# A nanobody against a PIN family toxin

The target was a PIN family toxin component of a toxin-antitoxin system from a Chlorobiales bacterium.

Target sequence: MKNYQIVVDTNVVISGVRSKDGASALLLERIGQANFTLNISIQLFLEYEEKLHEKTNLEKDEIEKLLAFIFGHATIYESVTRRRPLLSDADDEMIAELALEAKCDAIVTYNKRHFKEIEKFGIEVLNAKECLQQIGVIT

Starting nanobody, numbered sequentially along the chain: EVQLVESGGGQVETGGSLRLSCQASGSISSFSMMAWFRQRPGKEREFVATIFGLTGVTTYGSSVKGRFTISRDNAKSTVYLQMNSLKPEDTAVYYCYATEGGEKSWGQGTQVTVSS

Predicted starting complex, target first:
């Protein structure tokens, strides 16, 4: 059975750590379950690590446990085909290129307008709540 | 800044083995992860293997899985890459990488050349 394929923008991961009762936290808790598949690149994973250290109050061991959990349950892309820039922000471009390479159904982000151009390639741009609704975790 | 120094590179025939070492200037028990990357001729730097500091979880690039093994010795502040069944496409400069508290450290690299 084909799972829903997503890429999760770093701001969703940060939000999920900062607010345990929100949609982002629930999405993170569902990683590794049957509702969807998380796709990451090594570059995106390193950004997760950097921003978790910068923007959260998690201790080093808590960050490592979260990252190990994500890395152990996600589909990992070692390299992503470089394309001509589609977007103005390099970090957003990295996420868009990954979504195209992985043939994702959606990018999950709180900066939806940054990814408007990617929708023409058949990739939905959703926040965490919308993603959870799409995969049937919530109504 | 933590210094990382790679060693163990060299020339080997197809099917051979090499063991790379990465010596850190300080304790590696404080690192969230250590990894090996490589840069093949004319290519961008790519992921090879990683090991996490607390959990010891390892993950490998698809082209090396089953052939390469990452390990560590915390007492020696050293991370290893055992490379078996080497192929010409494994020819690259291999870089040690580590993160600690959001800081990123790269080694200067060690050349591995696999001859046919």
């Amino acid at each position: 059975m084909k799972n829903y394929q997503i890429v999760v923008d770093t701001n969703v991961v940060i939000s999920g750590v900062r607010s345990k009762d929100g949609a982002s936290a629930l999405l993170l808790e569902r990683i590794g379950q049957a509702n969807f598949t998380l796709n990451i690149s090594i570059q995106l994973f390193l950004e997760y690590e950097e921003k978790l250290h910068e923007k959260t109050n998690l201790e080093k061991d808590e960050i490592e446990k979260l990252l190990a959990f994500i890395f152990g349950h996600a589909t990992i892309y070692e390299s992503v085909t470089r394309r001509r820039p589609l977007l103005s922000d390099a970090d957003d471009e990295m996420i868009a290129e990954l979504a195209l390479e992985a043939k994702c159904d959606a990018i999950v982000t709180y900066n939806k307008r940054h990814f408007k151009e990617i929708e023409k390639f058949g990739i939905e741009v959703l926040n965490a709540k919308e993603c959870l609704q799409q995969i049937g975790v919530i109504t | 800044e933590v210094q990382l120094v790679e060693s163990g590179g060299g020339q080997v025939e197809t099917g051979g083995s090499l063991r790379l070492s990465c010596q850190a200037s300080g304790s590696i028990s404080s690192f969230s992860m250590m990894a090996w990357f490589r840069q093949r001729p004319g290519k961008e730097r790519e992921f090879v293997a990683t090991i996490f500091g607390l959990t010891g979880v390892t993950t490998y690039g698809s082209s090396v899985k089953g052939r390469f093994t990452i390990s560590r010795d915390n007492a020696k502040s050293t991370v290893y890459l055992q490379m078996n069944s080497l192929k010409p496409e494994d020819t690259a400069v291999y870089y040690c990488y580590a993160t600690e508290g959001g800081e990123k450290s790269w080694g200067q690299g060690t050349q591995v050349t696999v001859s046919s």

All structures and binding effects here were computed, not measured, and may be mistaken.

## Leu54Arg and Glu103Val

The first variant, Leu54Arg in CDR2 with Glu103Val in CDR3, was predicted to bind better than the start and became the incumbent. Leu54 had rested against target Asp61. Arg54 packed on target Glu64 instead and kept the backbone hydrogen bond to it, while binder Thr55 gained contact with target Lys65. Arginine plausibly suited this acidic patch, but removing the charge at 103 may also have mattered, although neither residue there made steady contact.

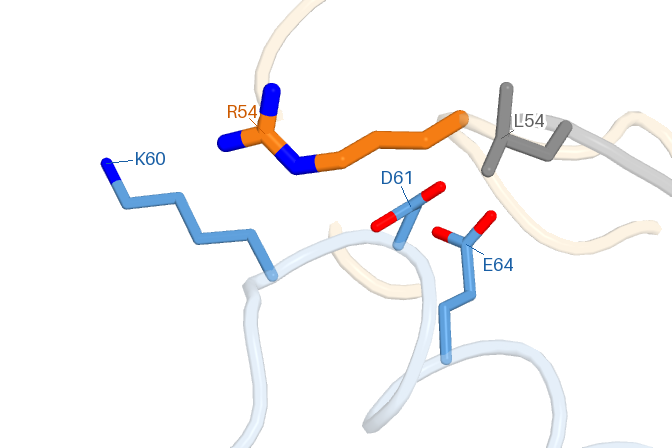
Leu54Arg near target Lys60, Asp61 and Glu64, with the old side chain gray, the new one orange and target residues blue. Only one of the repeated predictions is pictured each time, with dashes for its possible hydrogen bonds; only those that persist from model to model count as bonds in the text.

## Arg54Thr and Lys104Phe

Arg54Thr with Lys104Phe was expected to reduce affinity sharply. The variant could not be placed reliably on the target. In the incumbent, Arg54 lay against target Glu64 and CDR3's Lys104 against target Leu46. Threonine's shorter reach or phenylalanine's bulk could have been responsible.

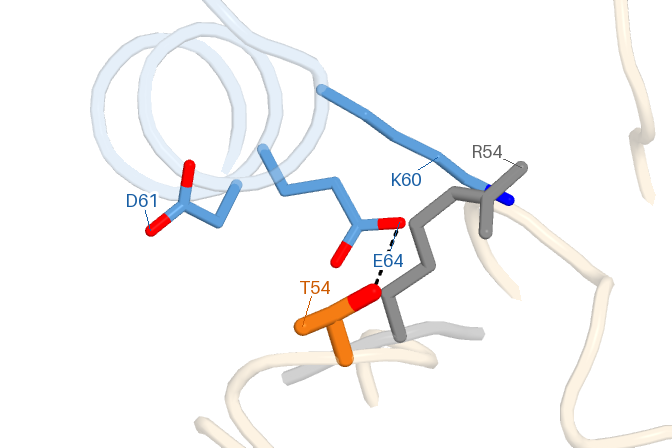
Arg54Thr beside target Lys60, Asp61 and Glu64.

## Met33Trp, Arg54Asn and Thr55Pro

Combining Met33Trp, Arg54Asn and Thr55Pro was predicted to be strongly deleterious, and no convincing complex emerged. CDR1's Met33 had packed on target Phe45, and the backbones of binder residues 54 and 55 had both hydrogen-bonded to target Glu64. Proline has no amide hydrogen to donate, and tryptophan may have crowded Phe45, but the effects could not be separated.

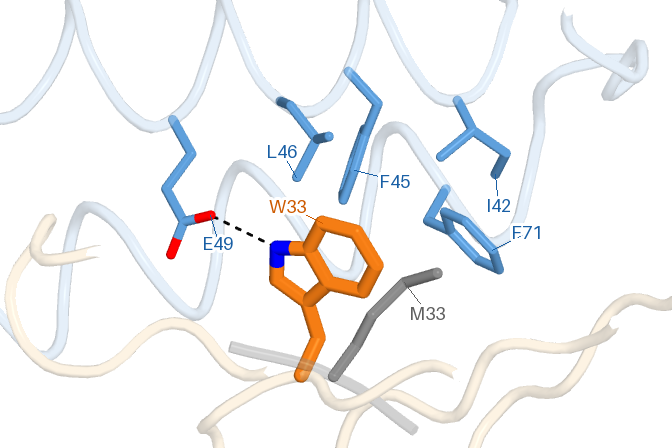
Met33Trp among target Ile42, Phe45, Leu46, Glu49 and Phe71.

## Thr55Tyr

Thr55Tyr alone was expected to give a much weaker binder, and its binding mode was unresolved. Thr55 had nestled against target Glu64 and Lys65 while its backbone bonded to Glu64. A large ring probably could not fit with the loop so close to the helix.

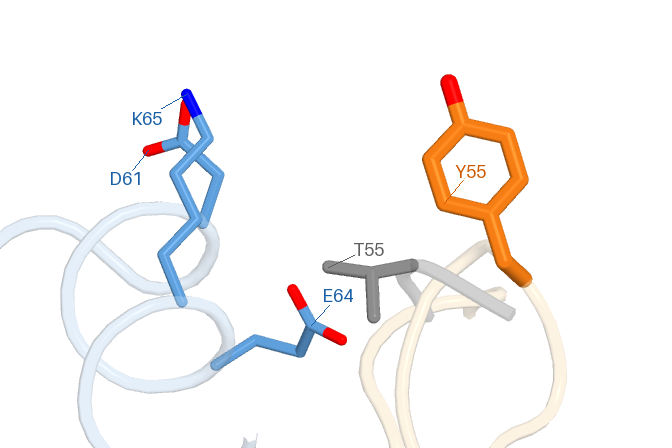
Thr55Tyr next to target Asp61, Glu64 and Lys65.

## Met34Ile and Val57Asp

The variant carrying Met34Ile and Val57Asp was expected to be a stronger binder and replaced the incumbent. Position 34 in CDR1 had no steady target contact before or after. In CDR2, Val57 had packed on target Ala68, whereas Asp57 only grazed Ala68 and Lys65; binder Thr59 now packed on Ala68. A negative charge near Lys65 may have helped, but the contacts did not clearly explain the gain.

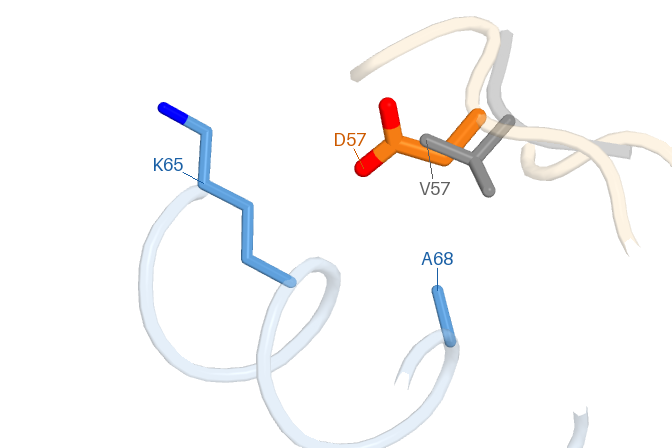
Val57Asp near target Lys65 and Ala68.

## Thr99Asn, Glu100Arg and Gly102Arg

The CDR3 mutations Thr99Asn, Glu100Arg and Gly102Arg were together predicted to be beneficial and were carried forward. Thr99 and Gly102 had merely brushed target Leu46. Both replacements packed on it, and Arg102 formed a salt bridge with target Glu50. Binder Asp57 also settled onto target Ala68. Position 100 still lacked steady contact, though a more positive loop should suit this glutamate-rich helix. The salt bridge was an attractive explanation, but it was not tested alone.

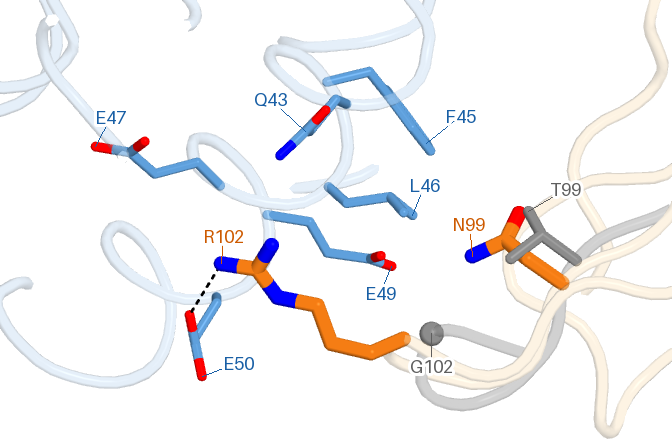
Thr99Asn and Gly102Arg facing target Gln43, Phe45, Leu46, Glu47, Glu49 and Glu50.

## Phe52Ile, Gly53Glu and Tyr97Leu

With Phe52Ile, Gly53Glu and Tyr97Leu, the nanobody was predicted to bind far worse and had no dependable pose. CDR2's Phe52 had packed among target Phe45, Glu64, Leu67 and Ala68, and CDR3's Tyr97 on target Ile42. Aliphatic side chains may have covered these surfaces poorly. Gly53 had just touched target Glu64, so glutamate there also risked repulsion.

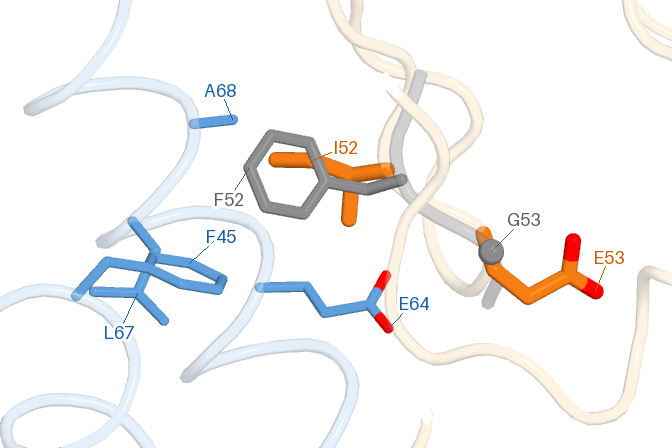
Phe52Ile and Gly53Glu, laid onto the incumbent's pose, with target Phe45, Glu64, Leu67 and Ala68.

## Phe31Val, Asp57Trp and Tyr97Pro

Phe31Val, Asp57Trp and Tyr97Pro together were expected to reduce affinity greatly. Trp57 reached beyond target Ala68 to Phe45 and Phe71, but the nanobody shifted. Binder Met33 left those two rings for target Leu46, and framework Phe37 lost target Glu78. Val31 gave up a faint contact with target Glu64, and Pro97 lost the packing on target Ile42. New contacts, including a hydrogen bond from binder Ser32 to target His53, apparently did not compensate.

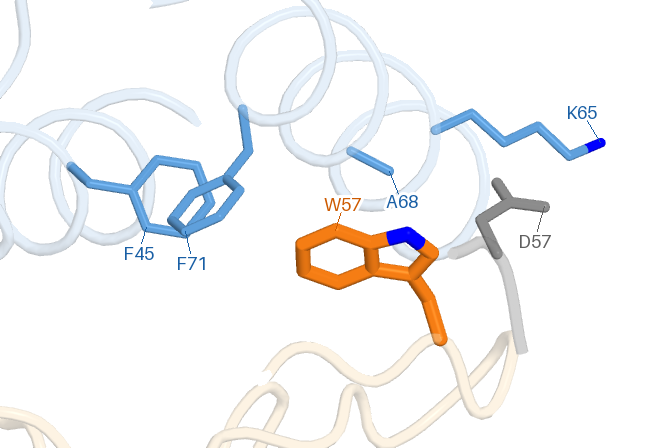
Asp57Trp with target Phe45, Lys65, Ala68 and Phe71.

## Phe52Pro

On its own, Phe52Pro was predicted to be highly deleterious. No trustworthy pose remained. Proline could hardly span target Phe45, Glu64, Leu67 and Ala68 as the ring had, and may also have distorted the start of CDR2.

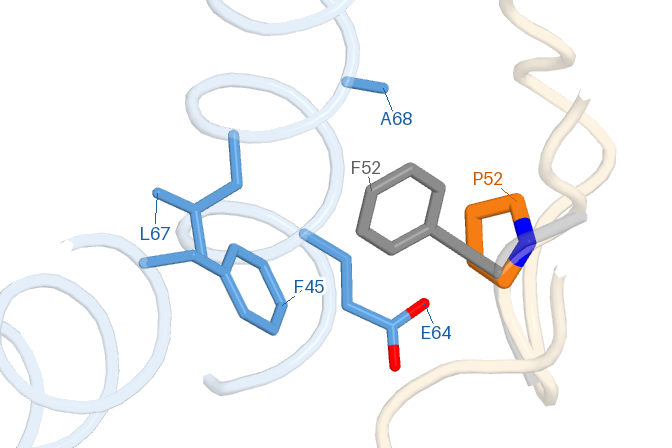
Phe52Pro, laid onto the incumbent's pose, with target Phe45, Glu64, Leu67 and Ala68.

## Phe52Thr and Arg54His

Pairing Phe52Thr with Arg54His was expected to yield a far weaker binder, again with uncertain placement. Arg54 had packed on target Lys60 and Glu64, despite sharing the lysine's charge, and histidine would have less reach. Losing the Phe52 ring from its largely hydrophobic patch was a likely cause, consistent with the other replacements there, though the change at 54 could have contributed.

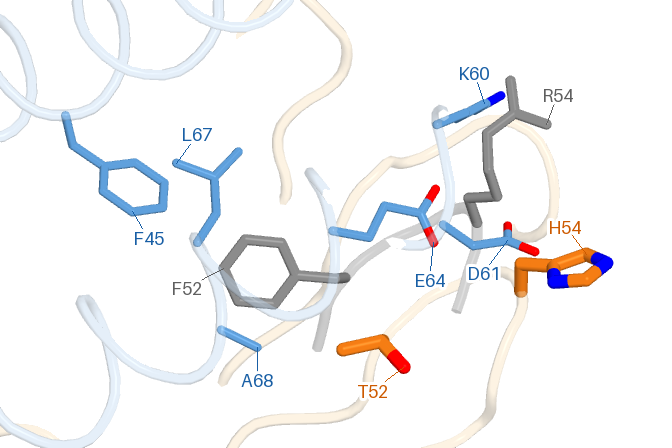
Arg54His and Phe52Thr with target Phe45, Lys60, Asp61, Glu64, Leu67 and Ala68.

## Thr55His and Lys104Ile

The Thr55His and Lys104Ile variant was predicted to bind much worse. Thr55 had packed on target Asp61, Glu64 and Lys65, hydrogen-bonding to Glu64 through both backbone and side chain. His55 held only Asp61, through packing and a new hydrogen bond. Binder Phe52 also lost target Glu64, and Arg54 lost target Lys60. Ile104 kept the contact with target Leu46, and binder Asn99 gained a hydrogen bond to target Glu49, so the damage seemed to lie in CDR2.

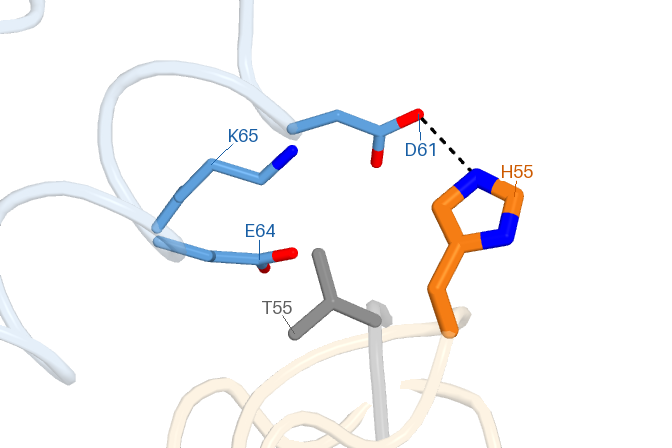
Thr55His beside target Asp61, Glu64 and Lys65.

## Ser32Glu

The single CDR1 mutation Ser32Glu was expected to reduce affinity. Serine had hydrogen-bonded to target Glu49. Glutamate still packed there, but traded that bond for a close pairing of negative charges, the likely source of the penalty.

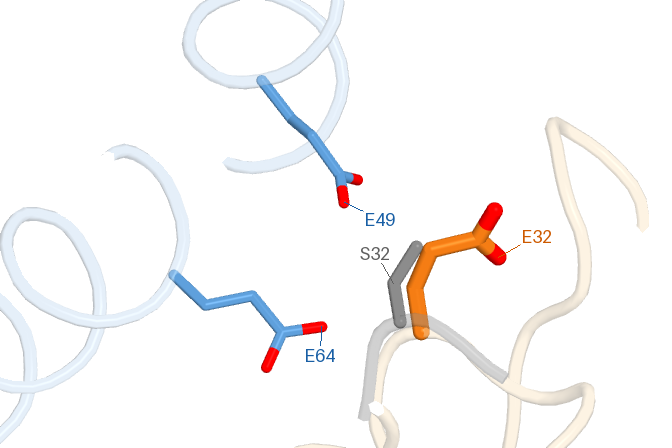
Ser32Glu with target Glu49 and Glu64.

## Asp57Asn and Asn99Asp

Asp57Asn with Asn99Asp was predicted to be severely deleterious and gave no credible pose. Asp57 had packed on target Ala68 and Asn99 on target Leu46. Shapes hardly changed, which pointed to charge: the variant removed an acid near target Lys65 and added one near target Glu49.

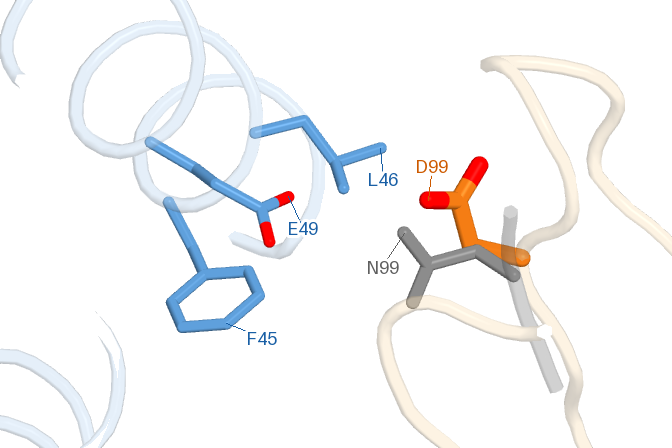
Asn99Asp near target Phe45, Leu46 and Glu49.

## Asn99Phe and Lys104Glu

A much weaker binder was expected from Asn99Phe with Lys104Glu. Both positions still packed on target Leu46, and the only contact lost was between binder Asp57 and target Ala68. That did little to explain so large a drop, though an acid facing an acidic helix, or a bulky ring at 99, may have been unfavorable.

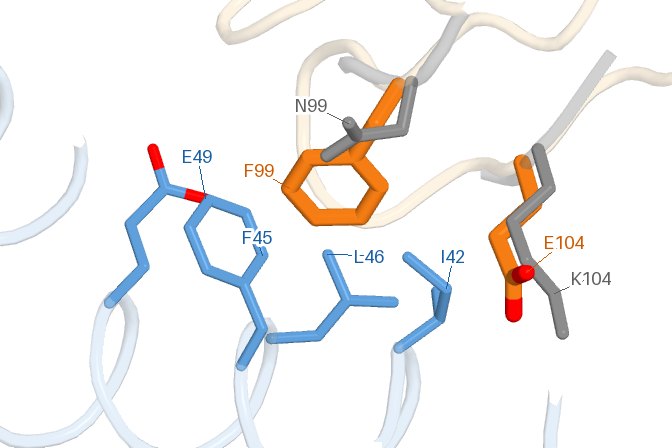
Asn99Phe and Lys104Glu with target Ile42, Phe45, Leu46 and Glu49.

## Lys104Gln

Lys104Gln by itself was expected to enhance affinity, and this variant became the incumbent. Glutamine packed on target Leu46 as lysine had, and binder Asn99 gained a hydrogen bond to target Glu49. A neutral, flexible side chain may have sat more comfortably against leucine and let CDR3 settle. The same bond had appeared with Thr55His and Lys104Ile, so it alone was no guarantee of improvement.

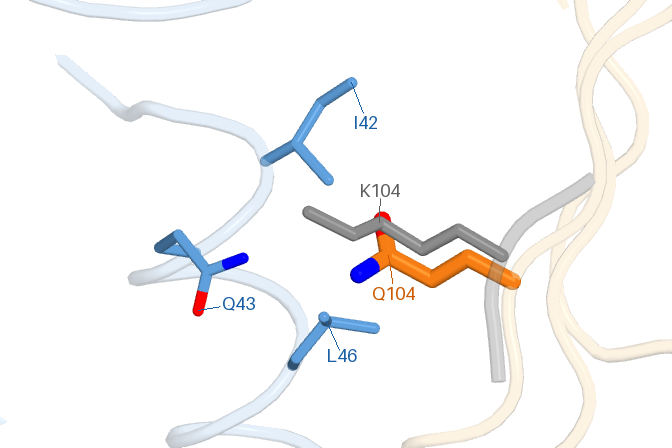
Lys104Gln beside target Ile42, Gln43 and Leu46.

## Ser32Val, Thr55His and Asp57Asn

Together, Ser32Val, Thr55His and Asp57Asn were predicted to bind far worse than the incumbent. Val32 packed on target Leu46 but lost the hydrogen bond to target Glu49. His55 touched target Glu64 without threonine's hydrogen bonds, and Asn57 gave up the salt bridge that Asp57 now made with target Lys65. Framework Phe47 also lost target Phe71. Gains elsewhere, including a salt bridge from framework Arg45 to target Glu78, apparently could not offset these losses.

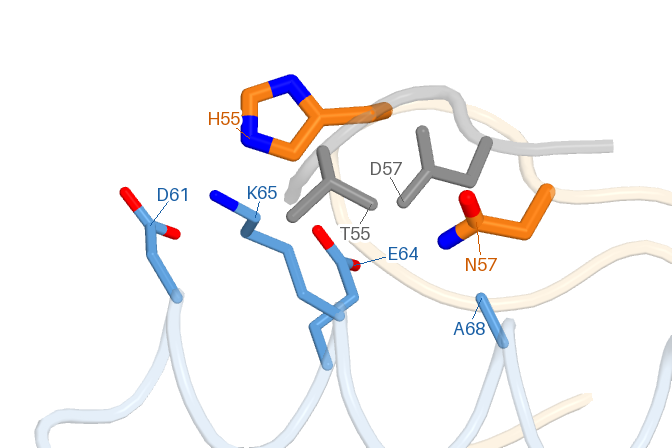
Thr55His and Asp57Asn with target Asp61, Glu64, Lys65 and Ala68.

## The final design and what the target favored

The best design was the Lys104Gln variant, which also carried Met34Ile, Leu54Arg, Val57Asp, Thr99Asn, Glu100Arg, Gly102Arg and Glu103Val. It was predicted to bind far better than the start, with a confidently modelled interface.

Final sequence: EVQLVESGGGQVETGGSLRLSCQASGSISSFSMIAWFRQRPGKEREFVATIFGRTGDTTYGSSVKGRFTISRDNAKSTVYLQMNSLKPEDTAVYYCYANRGRVQSWGQGTQVTVSS

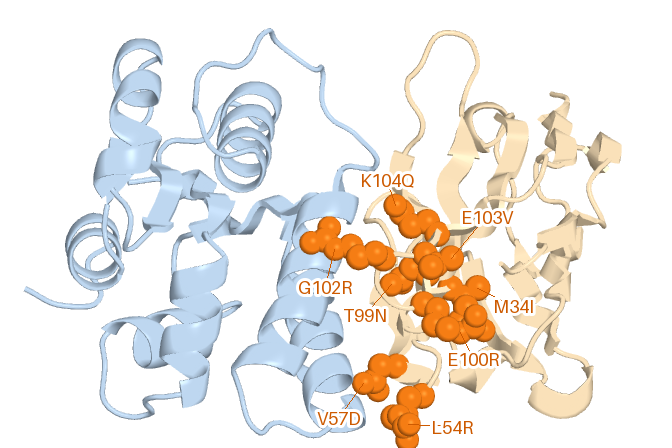
The final complex, with the target pale blue, the binder pale orange and side chains that differ from the start as orange spheres.

The predictions favored a hydrophobic center, with binder Phe52 against target Phe45, Leu67 and Ala68, and Met33 against target Phe45 and Phe71. Binder Phe37, Tyr97 and Trp106 covered target Ile42, while Phe47 and Thr59 lay on target Phe71.

Around that center, they favored matched polar groups. In CDR2, this meant a long arginine at 54, a small threonine at 55 hydrogen-bonded to target Glu64, and aspartate at 57 paired with target Lys65. On the other helix, binder Ser32 and Asn99 bonded to target Glu49, Arg102 paired with target Glu50, and neutral Gln104 packed on target Leu46.

The predictions argued most directly against losing the ring at binder position 52, adding a ring at 55, or placing an acid at 32. Acids at 99 and 104 also looked unfavorable, though they were tested only alongside other mutations.